# Mutating a minibinder against a FilR1 middle domain protein

The target is the methanogenesis regulatory protein FilR1 middle domain-containing protein from Methanotrichaceae.

Target sequence: MSASERYDLAEESLKTFTRSKVRTKVLLSLKDGAKSTSDLEKEMGIRNTTILHAIKEMTETNLVTRTDRGYDLTNLGRMQACMLTEMIDFVLVLEDHSSFWLTHDISAIPEFLQTRIGMLNNSEILEGDPADILKTQEFFISELKKATMIRGLSPIIIPGYAEAVATAAINGGEVDLILTKPIIEIVVNDHREILEELLKLDNFRLYSIDGEVTAAFTVTDSLFSLGLFRMDGVYDVGKDLNCLGEAAIEWGNDLFYYYLCKSDKIQSI

Starting binder sequence: SRAEEIAKRAADYLRKNRKDPNVDYLLYFPMARGKILYRYYIISDGKVIFSGRSSDLDELERQLEERAKEL

The predicted pose of the binder on its target:
Amino acid sequence: MSASERYDLAEESLKTFTRSKVRTKVLLSLKDGAKSTSDLEKEMGIRNTTILHAIKEMTETNLVTRTDRGYDLTNLGRMQACMLTEMIDFVLVLEDHSSFWLTHDISAIPEFLQTRIGMLNNSEILEGDPADILKTQEFFISELKKATMIRGLSPIIIPGYAEAVATAAINGGEVDLILTKPIIEIVVNDHREILEELLKLDNFRLYSIDGEVTAAFTVTDSLFSLGLFRMDGVYDVGKDLNCLGEAAIEWGNDLFYYYLCKSDKIQSI
Amino acid sequence: SRAEEIAKRAADYLRKNRKDPNVDYLLYFPMARGKILYRYYIISDGKVIFSGRSSDLDELERQLEERAKEL
């Protein structure tokens, strides 16, 4: 059965939320736990009678049930509230950074992570100003030096990155780096001695990846940072998406493991 | 690498010629479709003196040498 044919089966259920601000807000509010109509009225600023009408409809469709403490979600209602929350975050991340998504190559992000892009909510695009380039770099490098965990993938050389990562590893931090083969060659030529020492550490792991990679990203214990190539095939050095939440760290770790499965460990040089 | 040697040489020239011990460089090596694009910044005290990009080492060298001489 095609996706189009499946829409025909689901259309009426999907319309339940696309047609009602009140039903949607009630569903999302009850995700936090059972509430009375007075609680809902106070929270949403919507007339009690309007809320009662929405609750009646949602009870008839098995999304809400009455309890001793007011109204609560059924299992069906809770599952739908969770998915709707993710969809809202998805829409907001796309809209907040629409120019970034429209002008950059997103093919580096696998589809199963594109659908979960809402985990990057509250993200910020950091743009390099020619007058302030050092300030932006200093923030990133400082965060790497503080990190107790670093997982990174890069098809580019970034000034100061090698030193920051080495510092973190020497201080006992867990470091996993995936580099493209041309970048491996540059790093070996420029940093051979320190790289040889790092490879002796149990907490430092280096991997190579074949082929073209169109993203540079780093995950730490507190930061996810993503750089993308523009649609014309040039890496956008001056523009990074940064995010500080636990959801973004999870998303970034999933992206890292996606590429790790395609890479080969380097044990010596 | 040769690219870093080129950038360092331009920074060294400016450091001596302008008598500014704080001149330094930043060099990024973006990869796109099997090509390296060099993106450089010549800086002093956190401020950019000049910046640019080049798709090959000879052009990178020419740009940095010419621009450093103009200062």
């Amino acid at each position: 059965m095609s996706a189009s044919e499946r829409y025909d089966l689901a259309e009426e259920s999907l319309k339940t939320f696309t047609r009602s601000k009140v039903r949607t807000k009630v569903l999302l509010s009850l995700k936090d736990g059972a509430k009375s109509t007075s609680d809902l009225e106070k929270e949403m600023g919507i007339r009690n009678t309007t809320i009662l009408h929405a609750i009646k409809e949602m009870t008839e469709t098995n999304l809400v049930t009455r309890t001793d403490r007011g109204y609560d979600l059924t299992n069906l209602g809770r599952m739908q509230a969770c998915m709707l929350t993710e969809m809202i975050d998805f829409v907001l991340v796309l809209e907040d950074h629409s120019s970034f998504w429209l002008t950059h190559d997103i093919s580096a992000i696998p589809e199963f992570l594109q659908t979960r892009i809402g985990m990057l909510n509250n993200s910020e695009i950091l743009e390099g100003d020619p007058a302030d380039i050092l300030k932006t770099q200093e923030f990133f490098i400082s965060e790497l030096k503080k990190a107790t965990m670093i997982r990174g993938l890069s098809p580019i050389i970034i000034p100061g990155y090698a030193e920051a990562v080495a510092t973190a590893a020497i201080n006992g931090g867990e470091v996993d780096l995936i580099l493209t083969k041309p970048i491996i060659e540059i790093v070996v030529n420029d940093h051979r001695e320190i790289l040889e020492e790092l490879l002796k550490l149990d907490n430092f792991r280096l991997y190579s990846i074949d082929g073209e990679v169109t993203a540079a990203f780093t995950v730490t214990d507190s930061l996810f940072s993503l750089g993308l190539f523009r649609m014309d095939g040039v890496y956008d050095v001056g523009k990074d998406l940064n995010c500080l939440g636990e959801a973004a760290i999870e998303w970034g770790n999933d992206l890292f493991y996606y590429y790790l499965c395609k890479s080969d460990k380097i044990q010596s040089i | 690498s040769r690219a870093e040697e080129i950038a360092k040489r331009a920074a060294d020239y400016l450091r001596k010629n302008r008598k500014d011990p704080n001149v330094d460089y930043l060099l990024y090596f973006p990869m796109a479709r099997g090509k390296i694009l060099y993106r450089y910044y010549i800086i002093s005290d956190g401020k950019v003196i000049f910046s640019g990009r080049s798709s090959d080492l000879d052009e990178l060298e020419r740009q940095l040498e010419e621009r450093a001489k103009e200062l």

All structures and binding outcomes here come from computer prediction, not from laboratory measurement.

## 1. P30H and R39Q

Is the P30H/R39Q mutant predicted to outperform the starting design, our first baseline? Yes, by a wide margin.

The start cannot be placed reliably on the target. Now His30, on the binder's first strand, nestles against target Ile156, Phe229, Val234 and Tyr235. Both it and Gln39, on the second strand, hydrogen-bond to the Tyr235 backbone. Removing proline may also favor a regular strand. This mutant becomes the baseline, with both mutations carried forward.

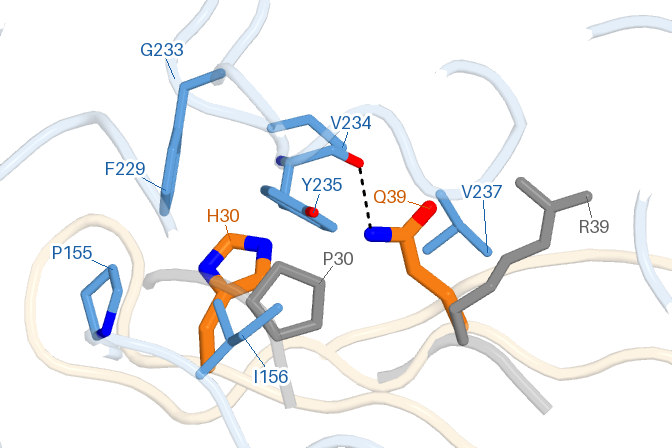
P30H and R39Q near target Ile156, Phe229, Val234 and Tyr235, with old side chains gray, new ones orange and target residues blue. Throughout, dashed lines are the polar contacts of just the one model drawn; some don't hold up in repeat predictions, and the text doesn't count them.

## 2. L27F and K47M

Do L27F and K47M help or hurt predicted binding? They hurt badly, so the baseline stays.

The binder loses its defined position. Yet first-strand Leu27 only grazes target Ile157 and Pro159, and third-strand Lys47 only brushes Ala131. Such light contacts do not explain the collapse.

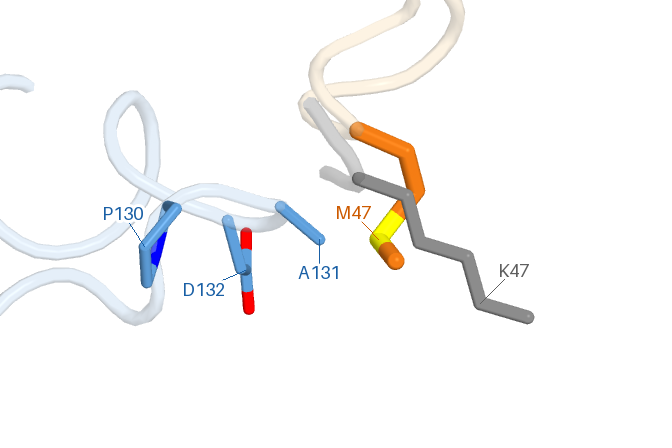
K47M beside target Pro130, Ala131 and Asp132.

## 3. I36E and I43F

Should you prioritize the I36E/I43F mutant for making? There is no particular reason to: predicted binding is about the same, and neither mutation is kept.

On the second strand, Glu36 gives up isoleucine's faint contact with target Ile186, while Phe43 rests on Leu134 as Ile43 does. That spot seems to accept either hydrophobic shape. Binder Arg53 loses its salt bridge to Asp232, but Arg33 gains contacts nearby.

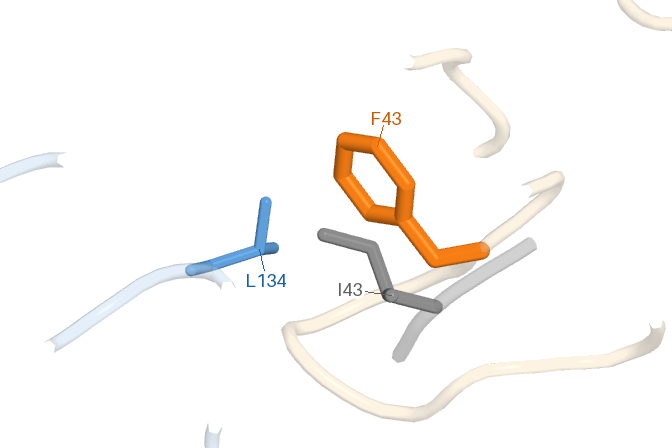
I43F next to target Leu134.

## 4. Y28H and R53T

What do Y28H and R53T do to the modelled strength of the complex? They weaken it greatly and are discarded.

In the baseline, first-strand Tyr28 hydrogen-bonds to target Gln137 and lies against Ile158, Pro159 and Val237. Third-strand Arg53 pairs with Asp232 and touches Val234. The mutant has no reliable placement, perhaps because the smaller, more polar histidine covers tyrosine's hydrophobic patch poorly.

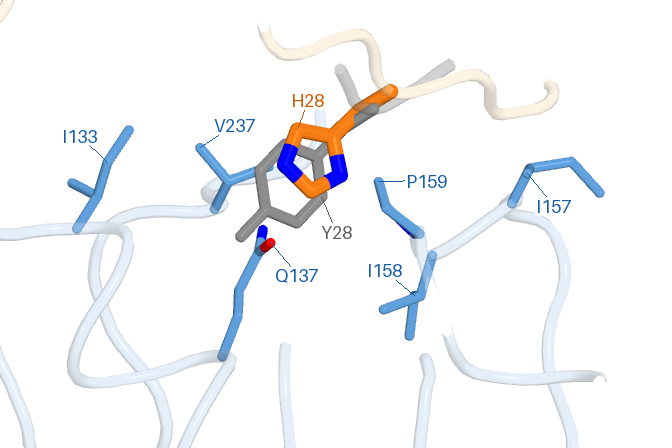
Y28H among target Gln137, Ile158, Pro159 and Val237.

## 5. M31G and Q39N

Is the M31G/Q39N mutant expected to beat the baseline? No, it falls far short.

No dependable complex emerges. Glycine removes the first-strand side chain that leans on target Pro182 and may loosen the strand, while asparagine may be too short for Gln39's bond to the Tyr235 backbone. Either could be responsible.

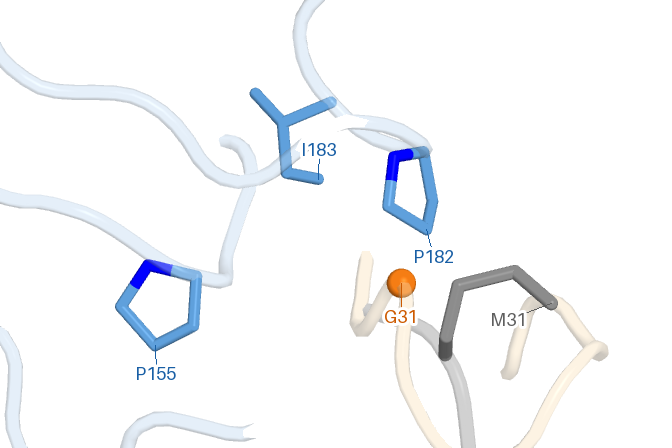
M31G near target Pro155, Pro182 and Ile183.

## 6. H30L, K47M and R53L

Are H30L, K47M and R53L together a help or a hindrance to computed binding? A severe hindrance, so none is kept.

The binding arrangement becomes uncertain. Leucine can reproduce neither His30's hydrogen bond to target Tyr235 nor Arg53's salt bridge to Asp232. K47M also appears in the unsuccessful second mutant, so the blame cannot be assigned.

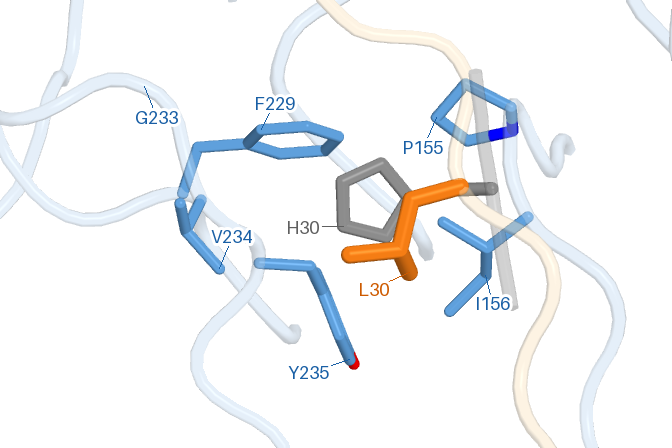
H30L facing target Ile156, Phe229, Val234 and Tyr235.

## 7. L27Q and I36K

Does the L27Q/I36K mutant deserve priority? No, predicted binding drops sharply, and the baseline holds.

Gln27 skims target Ile157 and Pro159 just as leucine does. Lys36 loses the weak Ile186 contact, and binder Arg53 leaves Asp232 and Val234. Similar losses are tolerated in the third mutant, so the contacts explain little. Leu27 may instead support the binder's own fold.

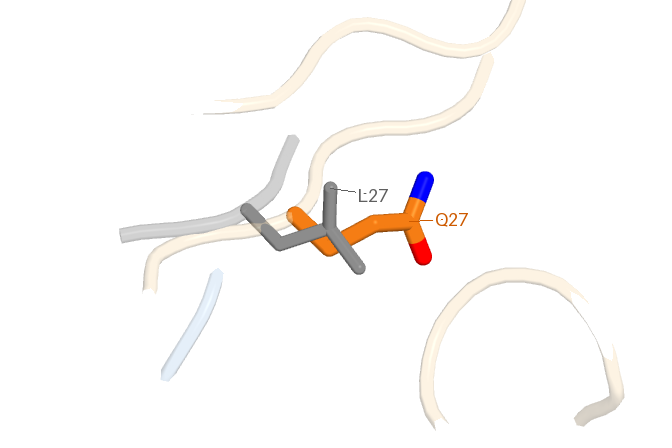
L27Q, with no target residue close enough to be drawn.

## 8. L26F, Q39L and K47E

How do L26F, Q39L and K47E affect the complex's predicted strength? Not notably, and the baseline is unchanged.

On the first strand, Phe26 extends leucine's contact with target Pro159 to Ile133, Leu134, Gln137 and Val237. Leu39 forfeits the Tyr235 hydrogen bond and merely brushes Val234, while Glu47 stays marginal at Ala131. Binder Tyr28 switches its hydrogen bond from Gln137 to the Tyr235 backbone. Gains and losses may cancel.

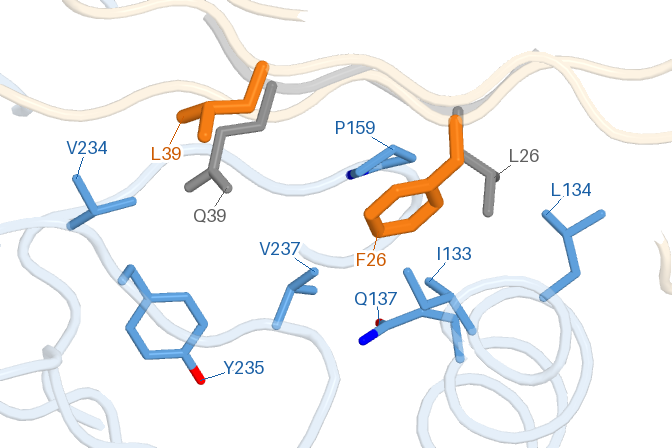
L26F and Q39L near target Leu134, Pro159, Val234 and Tyr235.

## 9. Y28F, A32E and L37F

Should the Y28F/A32E/L37F mutant outperform the baseline in prediction? No, it does far worse.

It has no trustworthy position on the target. Phe28 lacks the hydroxyl that bonds to target Gln137. Glu32 replaces a first-strand alanine near Gly233, putting negative charge close to Asp232, and second-strand Phe37 adds bulk where leucine meets Val234. Each is a plausible cause.

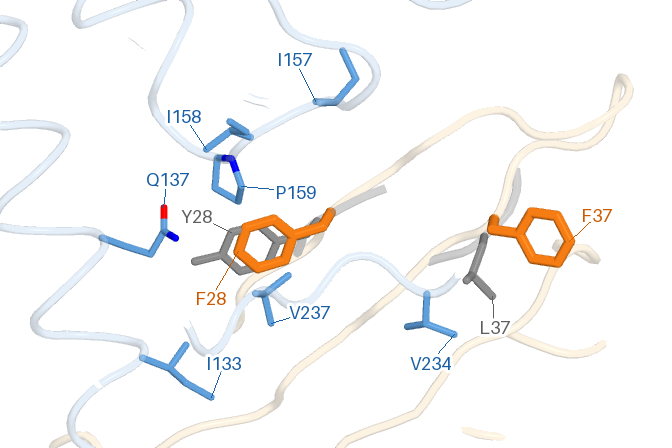
Y28F and L37F near target Gln137, Pro159, Val234 and Val237.

## 10. Q39R and L71A

Do Q39R and L71A hurt or help modelled binding? They hurt heavily and are dropped.

Leu71, at the binder's tail, has no lasting target contact. Arg39 restores the starting residue, and, as at the start, no reliable complex forms. Since leucine is tolerated here in the eighth mutant, arginine's length or charge may matter more than the lost bond to target Tyr235.

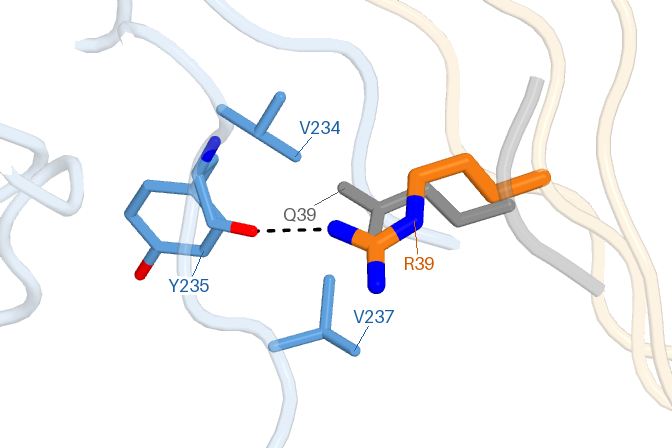
Q39R beside target Val234, Tyr235 and Val237.

## 11. E4R and A32Y

Would you move the E4R/A32Y mutant up the list for making? Yes, predicted binding rises.

Glu4, on the first helix, makes no consistent target contact, whereas Arg4 forms a salt bridge with the acidic Asp190. Tyr32 lies across target Gly233 and Val234, where alanine hardly reaches Gly233. The gain comes despite losing the bridge from binder Arg53 to Asp232. Both mutations enter the baseline and share the credit.

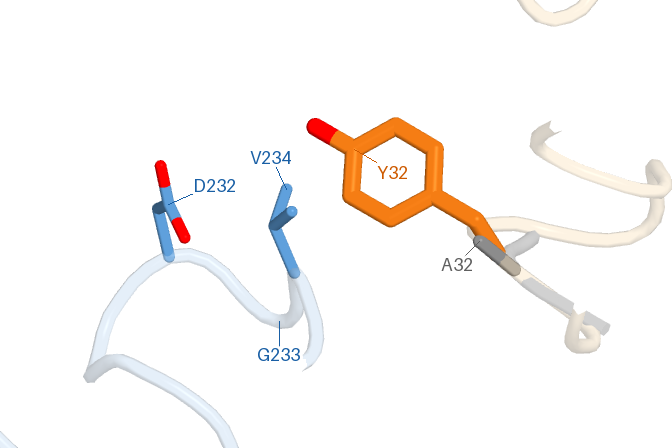
A32Y against target Asp232, Gly233 and Val234.

## 12. F29I, I43V and R67K

What happens to the computed strength of the complex with F29I, I43V and R67K? It weakens greatly, so the baseline remains.

First-strand Ile29 keeps phenylalanine's backbone pairing with target Ile157 and its contacts with Ile157 and Ile186. Val43 still meets Leu134, and second-helix position 67 stays off the interface. Binder Tyr32 shifts from Val234 toward Thr214 and Phe229, but the contacts offer no clear explanation.

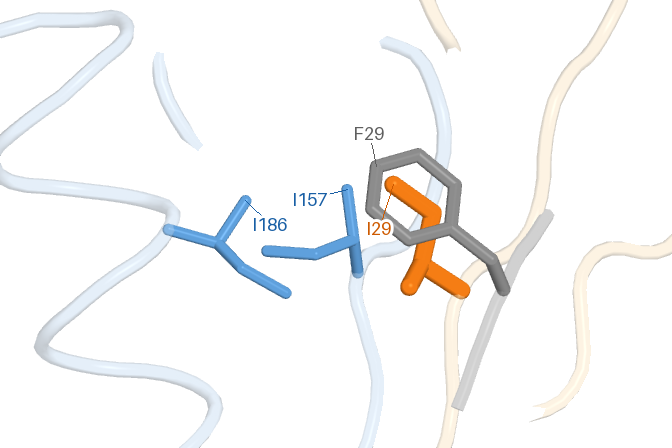
F29I next to target Ile157 and Ile186.

## 13. F29I, I36L and V48L

Is the F29I/I36L/V48L mutant predicted to bind better than the baseline? Yes, it outperforms it, and all three mutations are carried forward.

Ile29 holds target Ile157 but releases Ile186, which Leu36 now meets more fully than Ile36 does. Third-strand Leu48 gives up valine's Leu134 contact, keeps Pro130 and adds a backbone hydrogen bond to it. Binder Gly46 also pairs with the Ile133 backbone, and Ile43 reaches that residue. F29I thus appears in both a loss and a gain, so its companions matter.

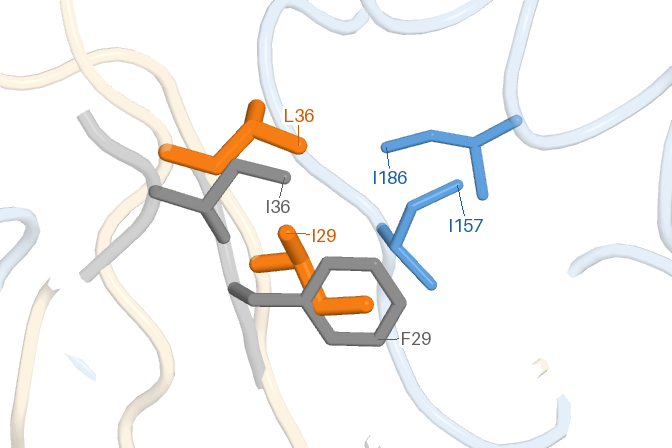
F29I and I36L beside target Ile157 and Ile186.

## 14. I29V and Y41N

Do I29V and Y41N aid or harm expected binding? They harm it greatly and are not kept.

Val29 retains target Ile157 and adds Ile186. Second-strand Asn41 keeps Ile133 but loses tyrosine's contact with Val237. Binder Tyr28 and His30 also lose their hydrogen bonds, and Tyr32 leaves Val234. The ring at position 41 may help seat the whole sheet.

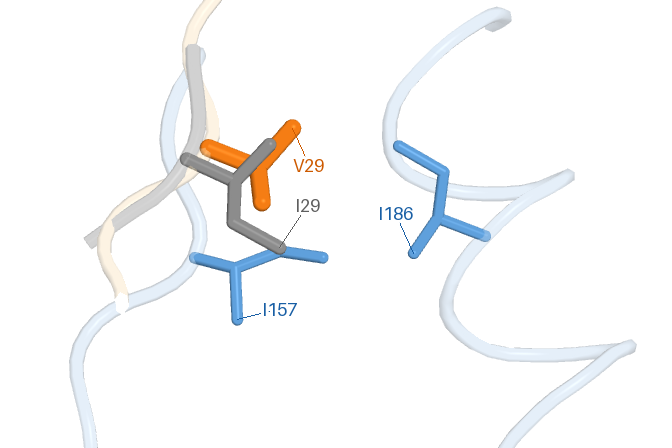
I29V near target Ile157 and Ile186.

## 15. I29F and H30A

Is the I29F/H30A mutant one to prioritize? No, predicted binding falls, and the baseline stands.

Phe29 keeps target Ile157 and regains Ile186. Ala30 still touches Ile156 and Phe229 but loses Val234 and Tyr235, including the hydrogen bond. Because Phe29 serves in earlier baselines, the missing histidine is the likelier cause.

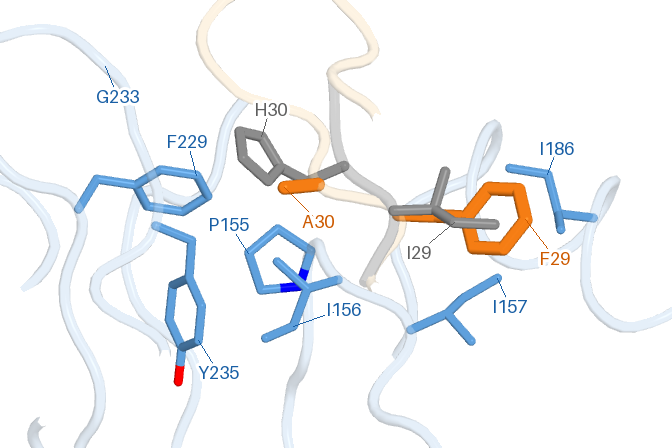
H30A and I29F near target Ile156, Ile157, Ile186, Phe229 and Tyr235.

## 16. R4W, I29L and Y32K

What do R4W, I29L and Y32K do to the complex's predicted strength? They weaken it sharply and are set aside.

Trp4 trades the salt bridge with target Asp190 for contact with Ile157. Leu29 preserves isoleucine's contacts. Lys32 still lies along Gly233 and Val234 and adds a hydrogen bond to the Asp232 backbone. The lost charge pair or aromatic ring may outweigh these additions.

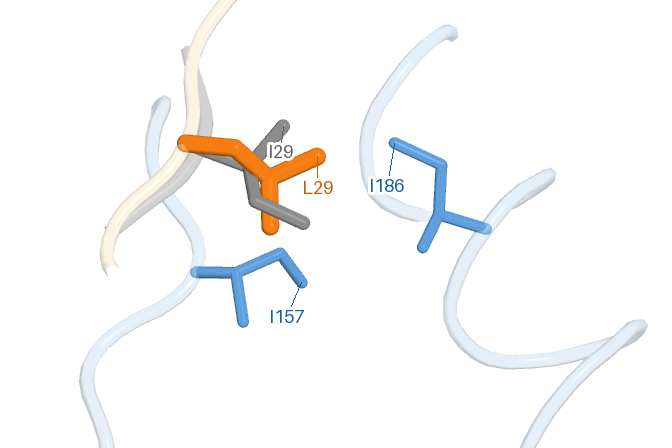
I29L beside target Ile157 and Ile186.

## 17. H30V and M31L

Does the H30V/M31L mutant surpass the baseline in modelled binding? No, it trails far behind and is rejected.

Val30 touches target Ile156, Phe229 and Tyr235, but loses Val234 and the hydrogen bond. Leu31 keeps Pro182 and gains backbone pairing with Pro155, while binder Tyr32 and Leu36 slip off Val234 and Ile186. As with alanine and leucine at position 30, a purely hydrophobic side chain seems a poor substitute for histidine.

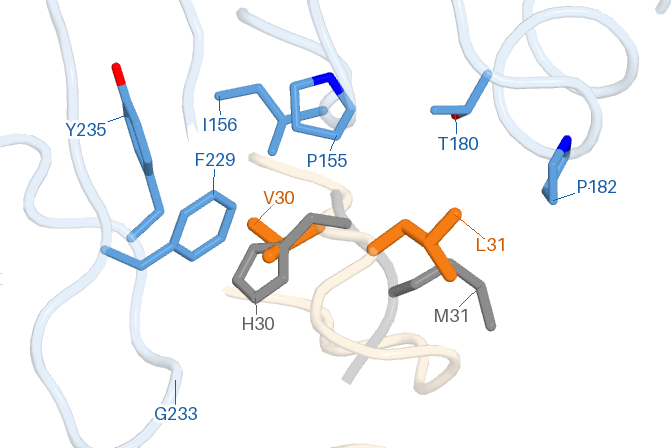
H30V and M31L near target Pro155, Ile156, Pro182, Phe229 and Tyr235.

## What this target wants from a binder

The best design is the thirteenth mutant, predicted to bind far better than the start. It carries E4R, F29I, P30H, A32Y, I36L, R39Q and V48L.

Final binder sequence: SRAREIAKRAADYLRKNRKDPNVDYLLYIHMYRGKLLYQYYIISDGKLIFSGRSSDLDELERQLEERAKEL

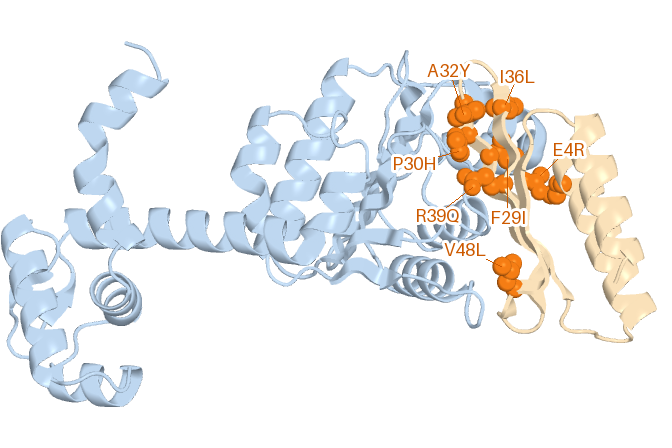
The final complex, with the target pale blue, the binder pale orange and side chains that differ from the start as orange spheres.

The predictions favor a binder sheet that covers hydrophobic target loops and hydrogen-bonds to their backbones. On the first strand, they favor tyrosine at 28 near target Gln137 and Pro159, a hydrophobic residue at 29 paired with Ile157, and histidine at 30, which combines hydrophobic contact with a bond to Tyr235. Methionine at 31 covers Pro182, and tyrosine at 32 covers Gly233 and Val234.

Around this core, they favor binder Leu36 against target Ile186, Gln39 at Tyr235, Tyr41 across Ile133 and Val237, a sizeable hydrophobic residue at 43 by Leu134, Leu48 at Pro130, and Arg4 opposite Asp190. Arg53's salt bridge appears dispensable.

They disfavor replacing Leu27, Tyr28 or His30, shrinking Met31 or Tyr41, and placing arginine at 39 or a charge at 32. Every mutant combines mutations, so these preferences are inferences, and extra contacts alone do not guarantee better predicted binding.